Scientist: What surface does the binder cover? The target is a sigma-54 factor interaction domain-containing protein from Clostridia, possibly just one domain of it.

Target: MREDIFYRFAVFTLFIPPLRERIKDIEELITHFINNFCRVYGQVSVKLNPELKQAFFSYDWPGNVRELQHVIESSLVMLNPDDKEITFEHLPSYIRPKFKQQTSHSVKYTAEGKSLNQILKNAEMQVIEDALRSHGGNITRAAKSLGILRQNLQYRMRKLGVKAEQ

Starting binder: SNLKPRLLKRRLRRIYRRTDRPIIPMLVNKIIEDIDELARAMRSGKNPRKARRLIRYVISHGRKLLKLVRGRDARDTRFLIRYTEAQ

The predicted pose of the binder on its target:
């Protein structure tokens, strides 16, 4: 086998490193995507909330630049006219728990914080509500996105007191 | 209240199903949520400032959606905007 073929392939992979290894590029790309979107849609430019900015730097970005662009643009779509900054509430539903898990690494389960059962119940409720919101209250689509059967999701909704919004 | 949320949401859900651009379903879902919240605020009558705020939100997001859609979907989006402005 010719080694020059392997060298060319290896050189191409080295030219496109994962975004998680180029943290300074993340900030420049965030600014670029925000300004470009806001210019195109005639929207006042905004910044990331400082806590959210830290979550952007800590995340691994498995979808690389395309995922970053999607998250930024999706968040900007969700801004209301009164909003001054992008916050966790503007993020696409799939990434909110991933960002919160990173920041909640410092969150303590204290005696005042809740029992383990209450924490797990609240997290399950949040995940289900986010999936329903993302799919317009469509239980079948929400269940598919969560990797469970429709009947399973309906049971959990009943048990937790969660209703489809509509 | 004279708002017809079922009519507006039916038109918006048609747009949602006809696209391969993920930003459009997110925007449609946001508009639907605000329409439902607006309908509740108008029925209760307790918070007219919230109703006026939600009207602005629906119109603002409708204008963003209008930049993304064409043909019948643009016509339905203009209807949403004009209908909401009349409230």
């Amino acid at each position: 086998m010719r080694e020059d073929i392997f060298y060319r392939f290896a050189v191409f992979t080295l030219f496109i490193p994962p975004l998680r290894e180029r943290i300074k590029d993340i900030e420049e790309l965030i600014t670029h995507f925000i300004n470009n979107f806001c210019r195109v849609y005639g929207q006042v430019s905004v910044k990331l909330n400082p806590e959210l900015k830290q979550a952007f730097f800590s995340y691994d970005w498995p979808g690389n630049v395309r995922e970053l662009q999607h998250v930024i643009e999706s968040s900007l779509v969700m801004l209301n006219p009164d909003d001054k900054e992008i916050t966790f509430e503007h993020l696409p539903s799939y990434i909110r728990p991933k960002f919160k898990q990173q920041t909640s690494h410092s969150v303590k389960y204290t005696a005042e914080g809740k029992s383990l059962n209450q924490i797990l119940k609240n997290a399950e409720m949040q995940v289900i509500e986010d999936a329903l919101r993302s799919h317009g209250g469509n239980i079948t689509r929400a269940a598919k996105s969560l990797g469970i059967l429709r009947q399973n999701l309906q049971y959990r909704m009943r048990k937790l007191g969660v209703k489809a919004e509509q | 209240s004279n708002l017809k949320p079922r009519l507006l949401k039916r038109r918006l859900r048609r747009i949602y199903r006809r696209t391969d651009r993920p930003i459009i379903p997110m925007l449609v879902n946001k508009i639907i949520e605000d329409i439902d919240e607006l309908a509740r605020a108008m029925r209760s009558g307790k918070n007219p400032r919230k109703a006026r705020r939600l009207i602005r939100y629906v119109i603002s997001h409708g204008r963003k959606l209008l930049k993304l859609v064409r043909g019948r979907d643009a016509r339905d989006t203009r209807f949403l905007i004009r209908y909401t402005e009349a409230q």

Colleague: It covers a helical patch around target Y41, V77 and M78, and the adjoining loop from L79 to D82, using its own helices 2 and 3. Every structure and outcome here is computed, not measured.

Scientist: Take the binder mutations E to Y at position 33, D to P at 36 and Y to R at 57.

Colleague: The calculation strongly disfavors them, and finds no reliable placement. Y57, in helix 3, had rested against target N80, P81 and D82, hydrogen-bonding to D82. Losing that ring may hurt, but so may a proline in helix 2.

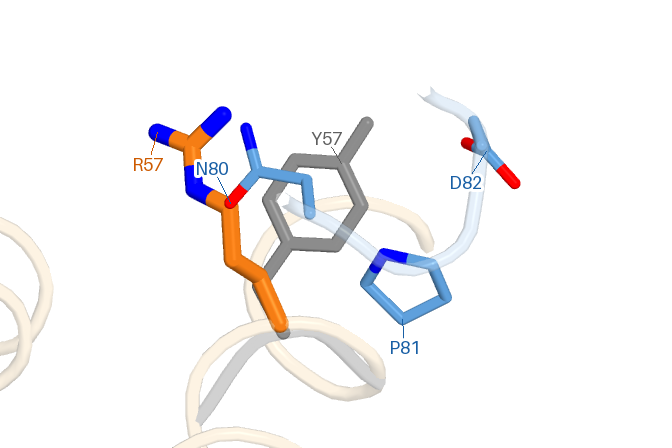
Y to R at 57, overlaid near target N80, P81 and D82, with the old side chain gray, the new orange and the target blue. Here and below, any dashes link polar atoms that lie close in one sampled model; some don't hold up in repeat predictions, and the text doesn't count them.

Scientist: What about Y to F at 16 and K to D at 67?

Colleague: Predicted binding is reduced. Position 16, in helix 1, stays off the target. Position 67, in helix 3, still meets target Y41, but a short acid may suit that aromatic face less than lysine does.

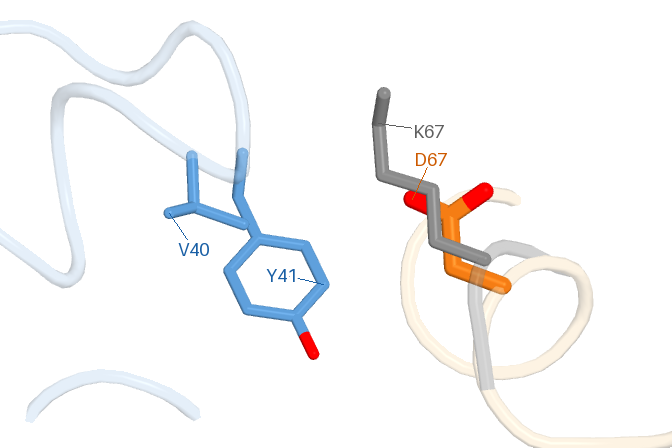
K to D at 67, with target V40 and Y41.

Scientist: And M to V at 26 with K to E at 67?

Colleague: That candidate underperforms in silico. In helix 2, residue 26 trades target S74 and P92 for M78, while glutamate keeps the Y41 contact. Either the shorter reach or the reversed charge could be responsible.

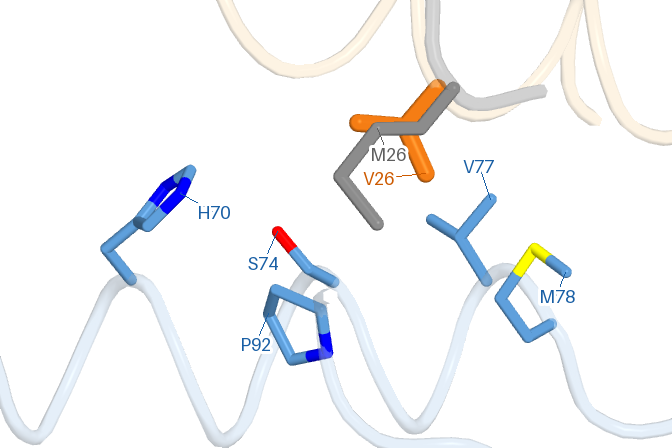
M to V at 26, with target H70, S74, V77, M78 and P92.

Scientist: P to W at 22, K to Y at 30 and L to K at 68?

Colleague: Binding is far less likely, by the model, and no dependable arrangement emerges. The original residues touched target H70, M78 and Y41 respectively, and K30 hydrogen-bonded to N80. With all three altered, the cause is unresolved.

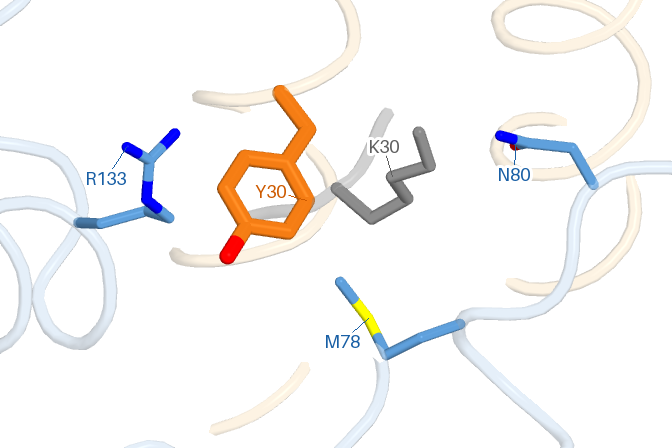
K to Y at 30, overlaid near target M78, N80 and R133.

Scientist: How do K to R at 9, I to F at 23 and N to F at 29 fare?

Colleague: The calculation disfavors them. Only position 23, in helix 2, meets the target, where phenylalanine adds S74 to isoleucine's E73 and V77. Binder M26 loses target P92. The ring may be too bulky here.

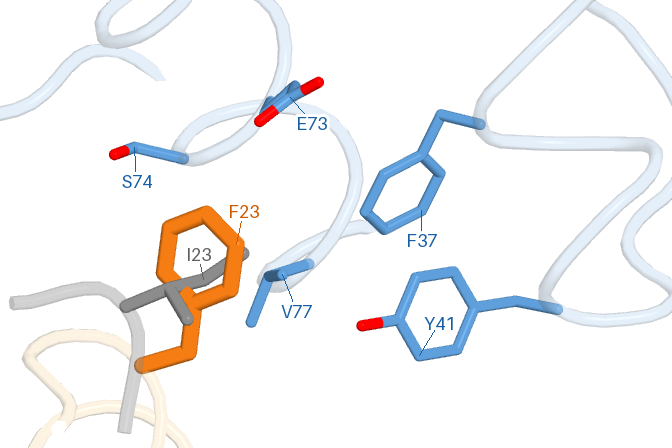
I to F at 23, with target F37, Y41, E73, S74 and V77.

Scientist: Y to D at 57 with K to V at 64?

Colleague: Predicted binding is sharply reduced, with no trustworthy pose. K64, in helix 3, had hydrogen-bonded to target Q43 and the backbone of L76, V77 and L79, which valine's side chain cannot do. Aspartate at 57 might also repel target D82.

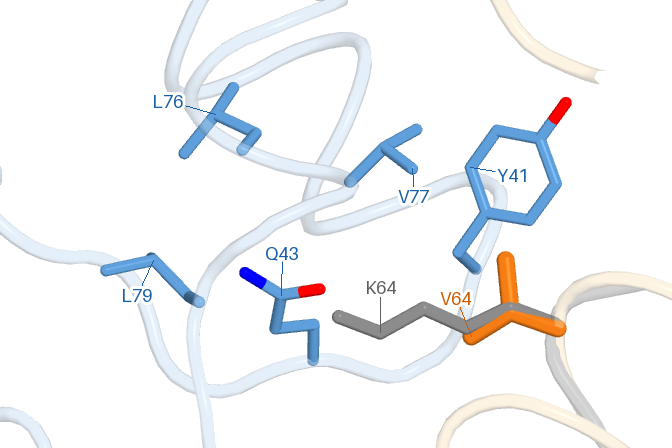
K to V at 64, overlaid near target Y41, Q43, L76, V77 and L79.

Scientist: K to I at 30, D to H at 36 and R to F at 56?

Colleague: This underperforms badly in silico, and the binder sits differently. I30 meets target V65 and R66, H36 meets target F6, and F56 meets target N36 and V40. Losing K30's bond to N80 and R56's salt bridge to D82 may unseat it.

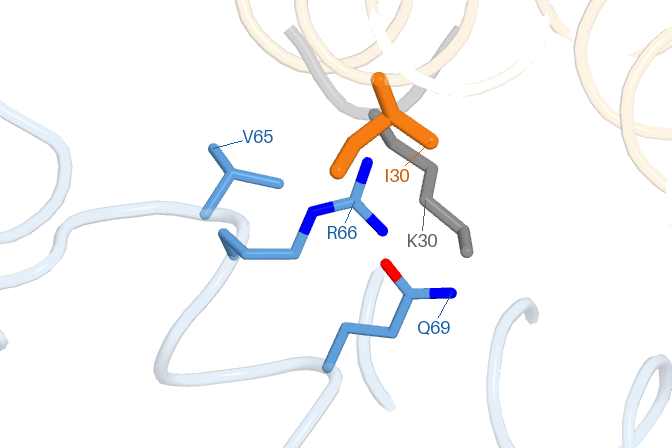
K to I at 30, overlaid near target V65, R66 and Q69.

Scientist: I to L at 23 with Y to Q at 83?

Colleague: The calculation favors this pair, which becomes the working design. Leucine keeps target E73 and V77, though binder M26 loses P92. Position 83, in helix 4, makes no contact. Leucine may fit the helix better, but the contacts don't explain the gain.

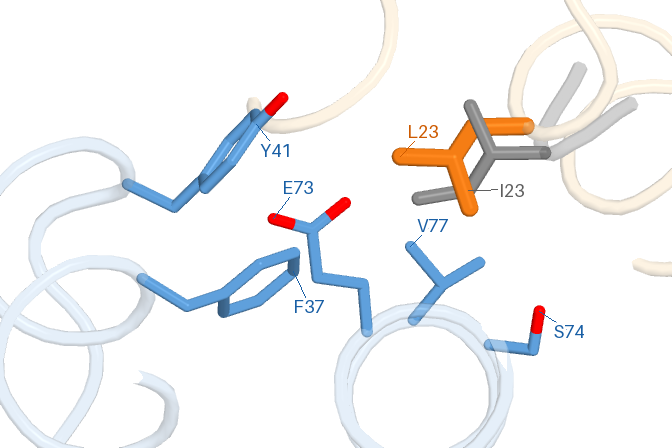
I to L at 23, with target F37, Y41, E73, S74 and V77.

Scientist: P to K at 25, S to H at 60 and Q to N at 87?

Colleague: Predicted binding is improved, and all three join the working design. Histidine, in helix 3, touches target P81 as serine did; the others stay off the target. Binder M26 regains P92, K64 leans against V77, and K67 hydrogen-bonds to V40's backbone. A larger residue at 60 or losing a helix 2 proline might improve the fit.

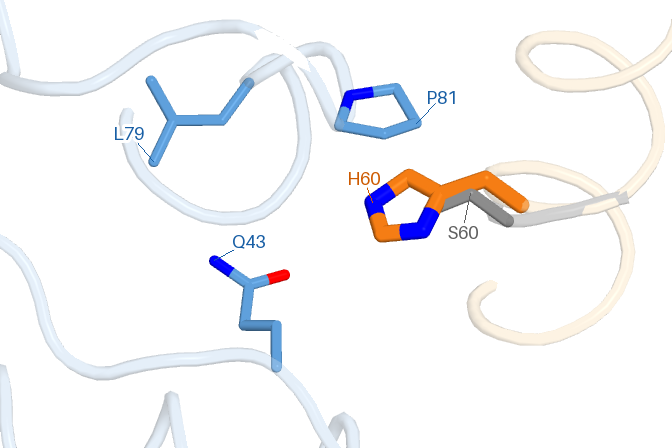
S to H at 60, with target Q43, L79 and P81.

Scientist: I to K at 55 and T to V at 77?

Colleague: Predicted binding is essentially unchanged, so neither is kept. These binder positions, in helices 3 and 4, have no lasting contact before or after.

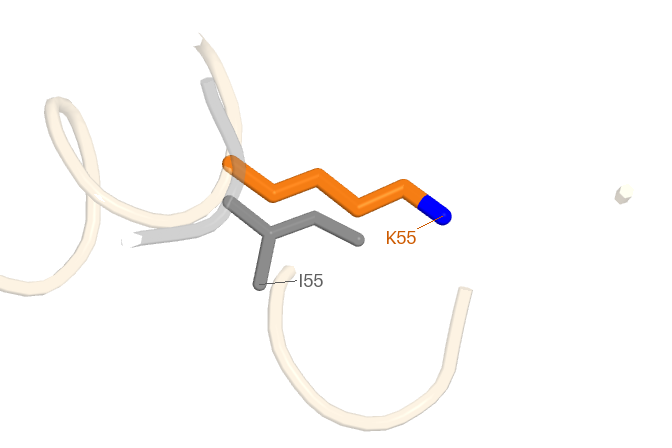
I to K at 55, with no target residue close enough to draw.

Scientist: R to E at 53, Y to K at 57 and H to E at 60?

Colleague: The model finds binding much less likely and cannot place the binder with confidence. R53 had grazed target D82, while Y57 and H60 lay against P81. Removing both rings and bringing acids near D82 plausibly spoils the fit to that loop.

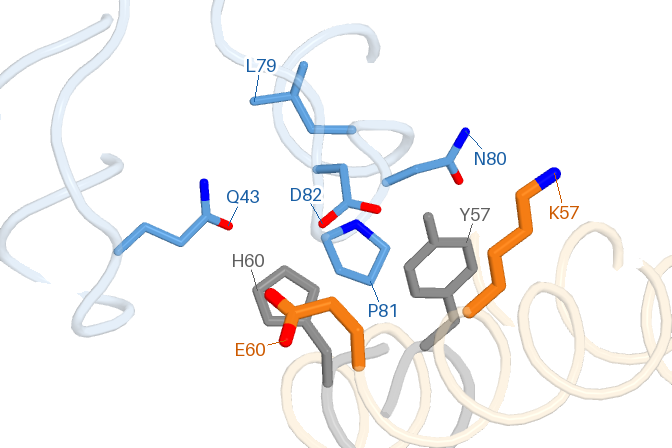
Y to K at 57 and H to E at 60, with target Q43, L79, N80, P81 and D82.

Scientist: K to Y at 30 with K to F at 67?

Colleague: These are heavily disfavored by the calculation. Tyrosine keeps target M78 and N80 and reaches R141, while binder E33 and D34 also find new partners. But F67 loses the bond to V40's backbone, L23 leaves target E73, and K64 leaves Y41. The additions may come at the original patch's expense.

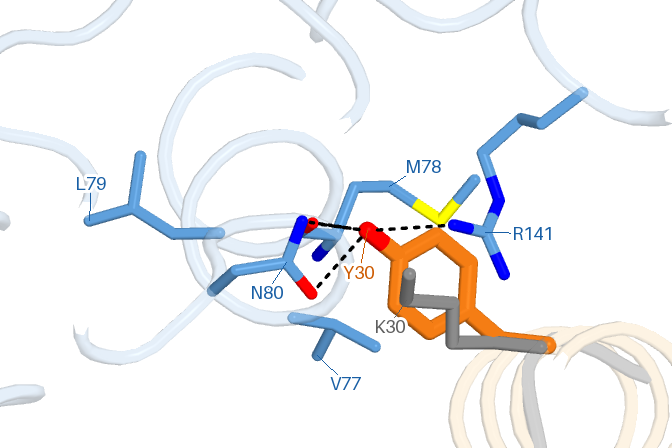
K to Y at 30, overlaid near target V77, M78, L79, N80 and R141.

Scientist: R to K at 13, A to E at 41 and R to K at 72?

Colleague: They underperform in silico. None of these binder positions, in helices 1, 2 and 4, contacts the target. Yet M26 loses target P92, H61 its bond to L79, and K64 its packing against V77, suggesting an indirect effect.

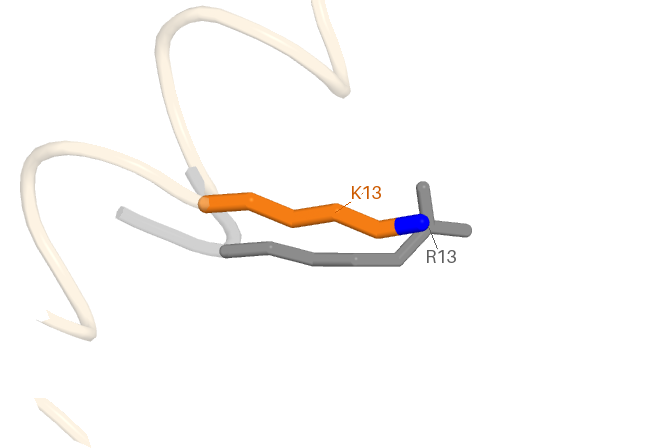
R to K at 13, with no target residue close enough to draw.

Scientist: K to Y at 30 with R to N at 56?

Colleague: Predicted binding is greatly reduced. Tyrosine again reaches target R141, but the binder shifts and H61 loses its bond to L79. Asparagine, short and neutral, gives up helix 3's salt bridge to target D82. Either mutation could drive the shift.

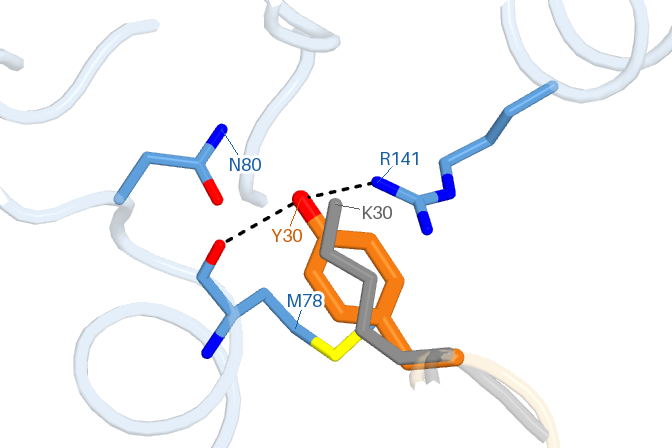
K to Y at 30, overlaid near target M78, N80 and R141.

Scientist: L to M at 27 and K to N at 67?

Colleague: By the model, this is less likely to bind. Methionine, in helix 2, keeps target V77 and adds F37, but neighboring L23 loses E73 and S74, and M26 loses M78. Asparagine only skims Y41 and drops the V40 bond, perhaps for lack of length.

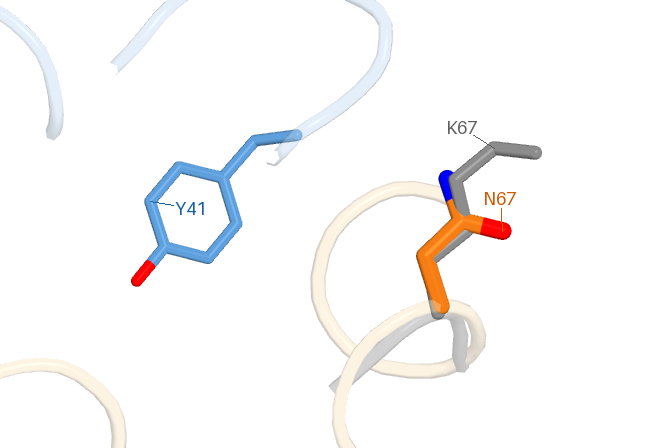
K to N at 67, with target Y41.

Scientist: D to E at 34 with I to K at 55?

Colleague: This outperforms the working design in silico and replaces it. The longer acid, in helix 2, brushes target N80, while K55 stays clear. H60 gains hydrogen bonds to target Q43 and L79's backbone, though M26 loses P92, K30 its N80 bond, and Y57 its packing against D82. K55 came earlier in a neutral pair, which hints at E34 without isolating it.

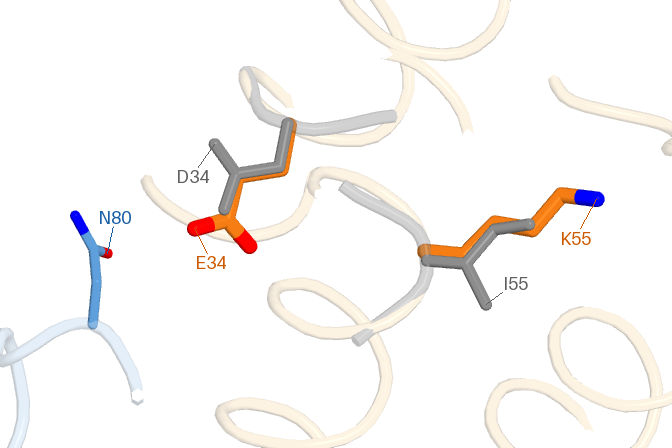
D to E at 34 and I to K at 55, with target N80.

Scientist: L to R at 27 and K to T at 64?

Colleague: Binding becomes far less likely, by the model. Arginine stays against target V77 and bonds to its backbone and Q43, but threonine loses all of lysine's contacts, and H60's new bonds vanish. Arginine apparently cannot stand in for K64.

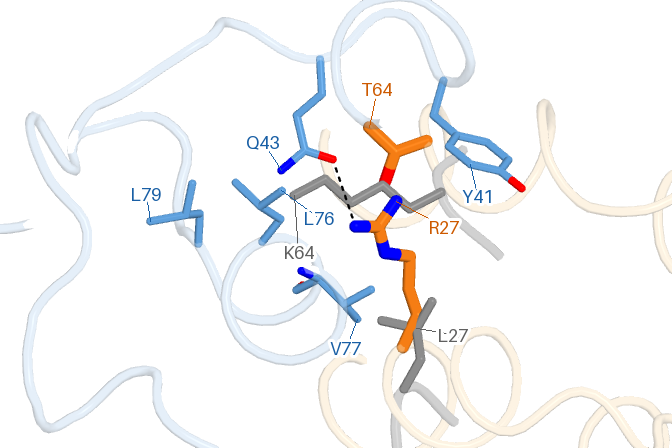
L to R at 27 and K to T at 64, with target Y41, Q43, L76, V77 and L79.

Scientist: Which design comes out best?

Colleague: The one carrying L23, K25, E34, K55, H60, Q83 and N87. Its predicted binding is greatly improved over the start, with a confidently modelled interface.

Final binder: SNLKPRLLKRRLRRIYRRTDRPLIKMLVNKIIEEIDELARAMRSGKNPRKARRLKRYVIHHGRKLLKLVRGRDARDTRFLIRQTEAN

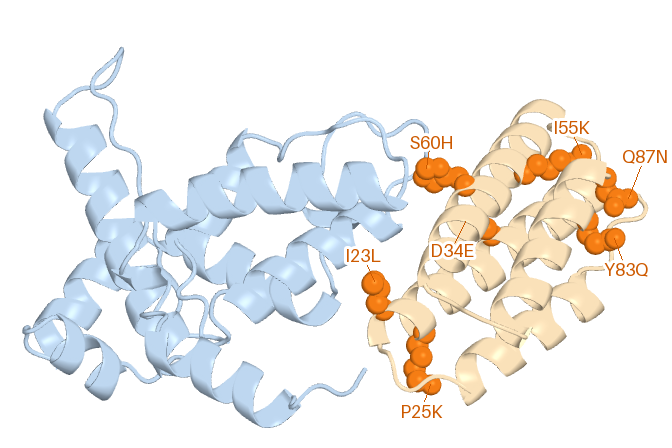
The final complex, with the target pale blue, the binder pale orange and side chains differing from the start as orange spheres.

Scientist: So what does this target want?

Colleague: The predictions favor flexible nonpolar side chains on helix 2: L23, M26 and L27 across target S74, V77 and M78, with K30's long stem beside M78. On helix 3, they favor K64 donating hydrogen bonds to target Q43 and the backbone of L76, V77 and L79. Binder H60 and H61 add polar rings along the loop, Y57 covers P81, R56 pairs with D82, and K67 and L68 lie against Y41.

They argue against shortening 64, replacing the lysines at 30 and 67, removing the ring at 57, or putting acids near target D82. Since the mutations came in groups, each preference is an inference.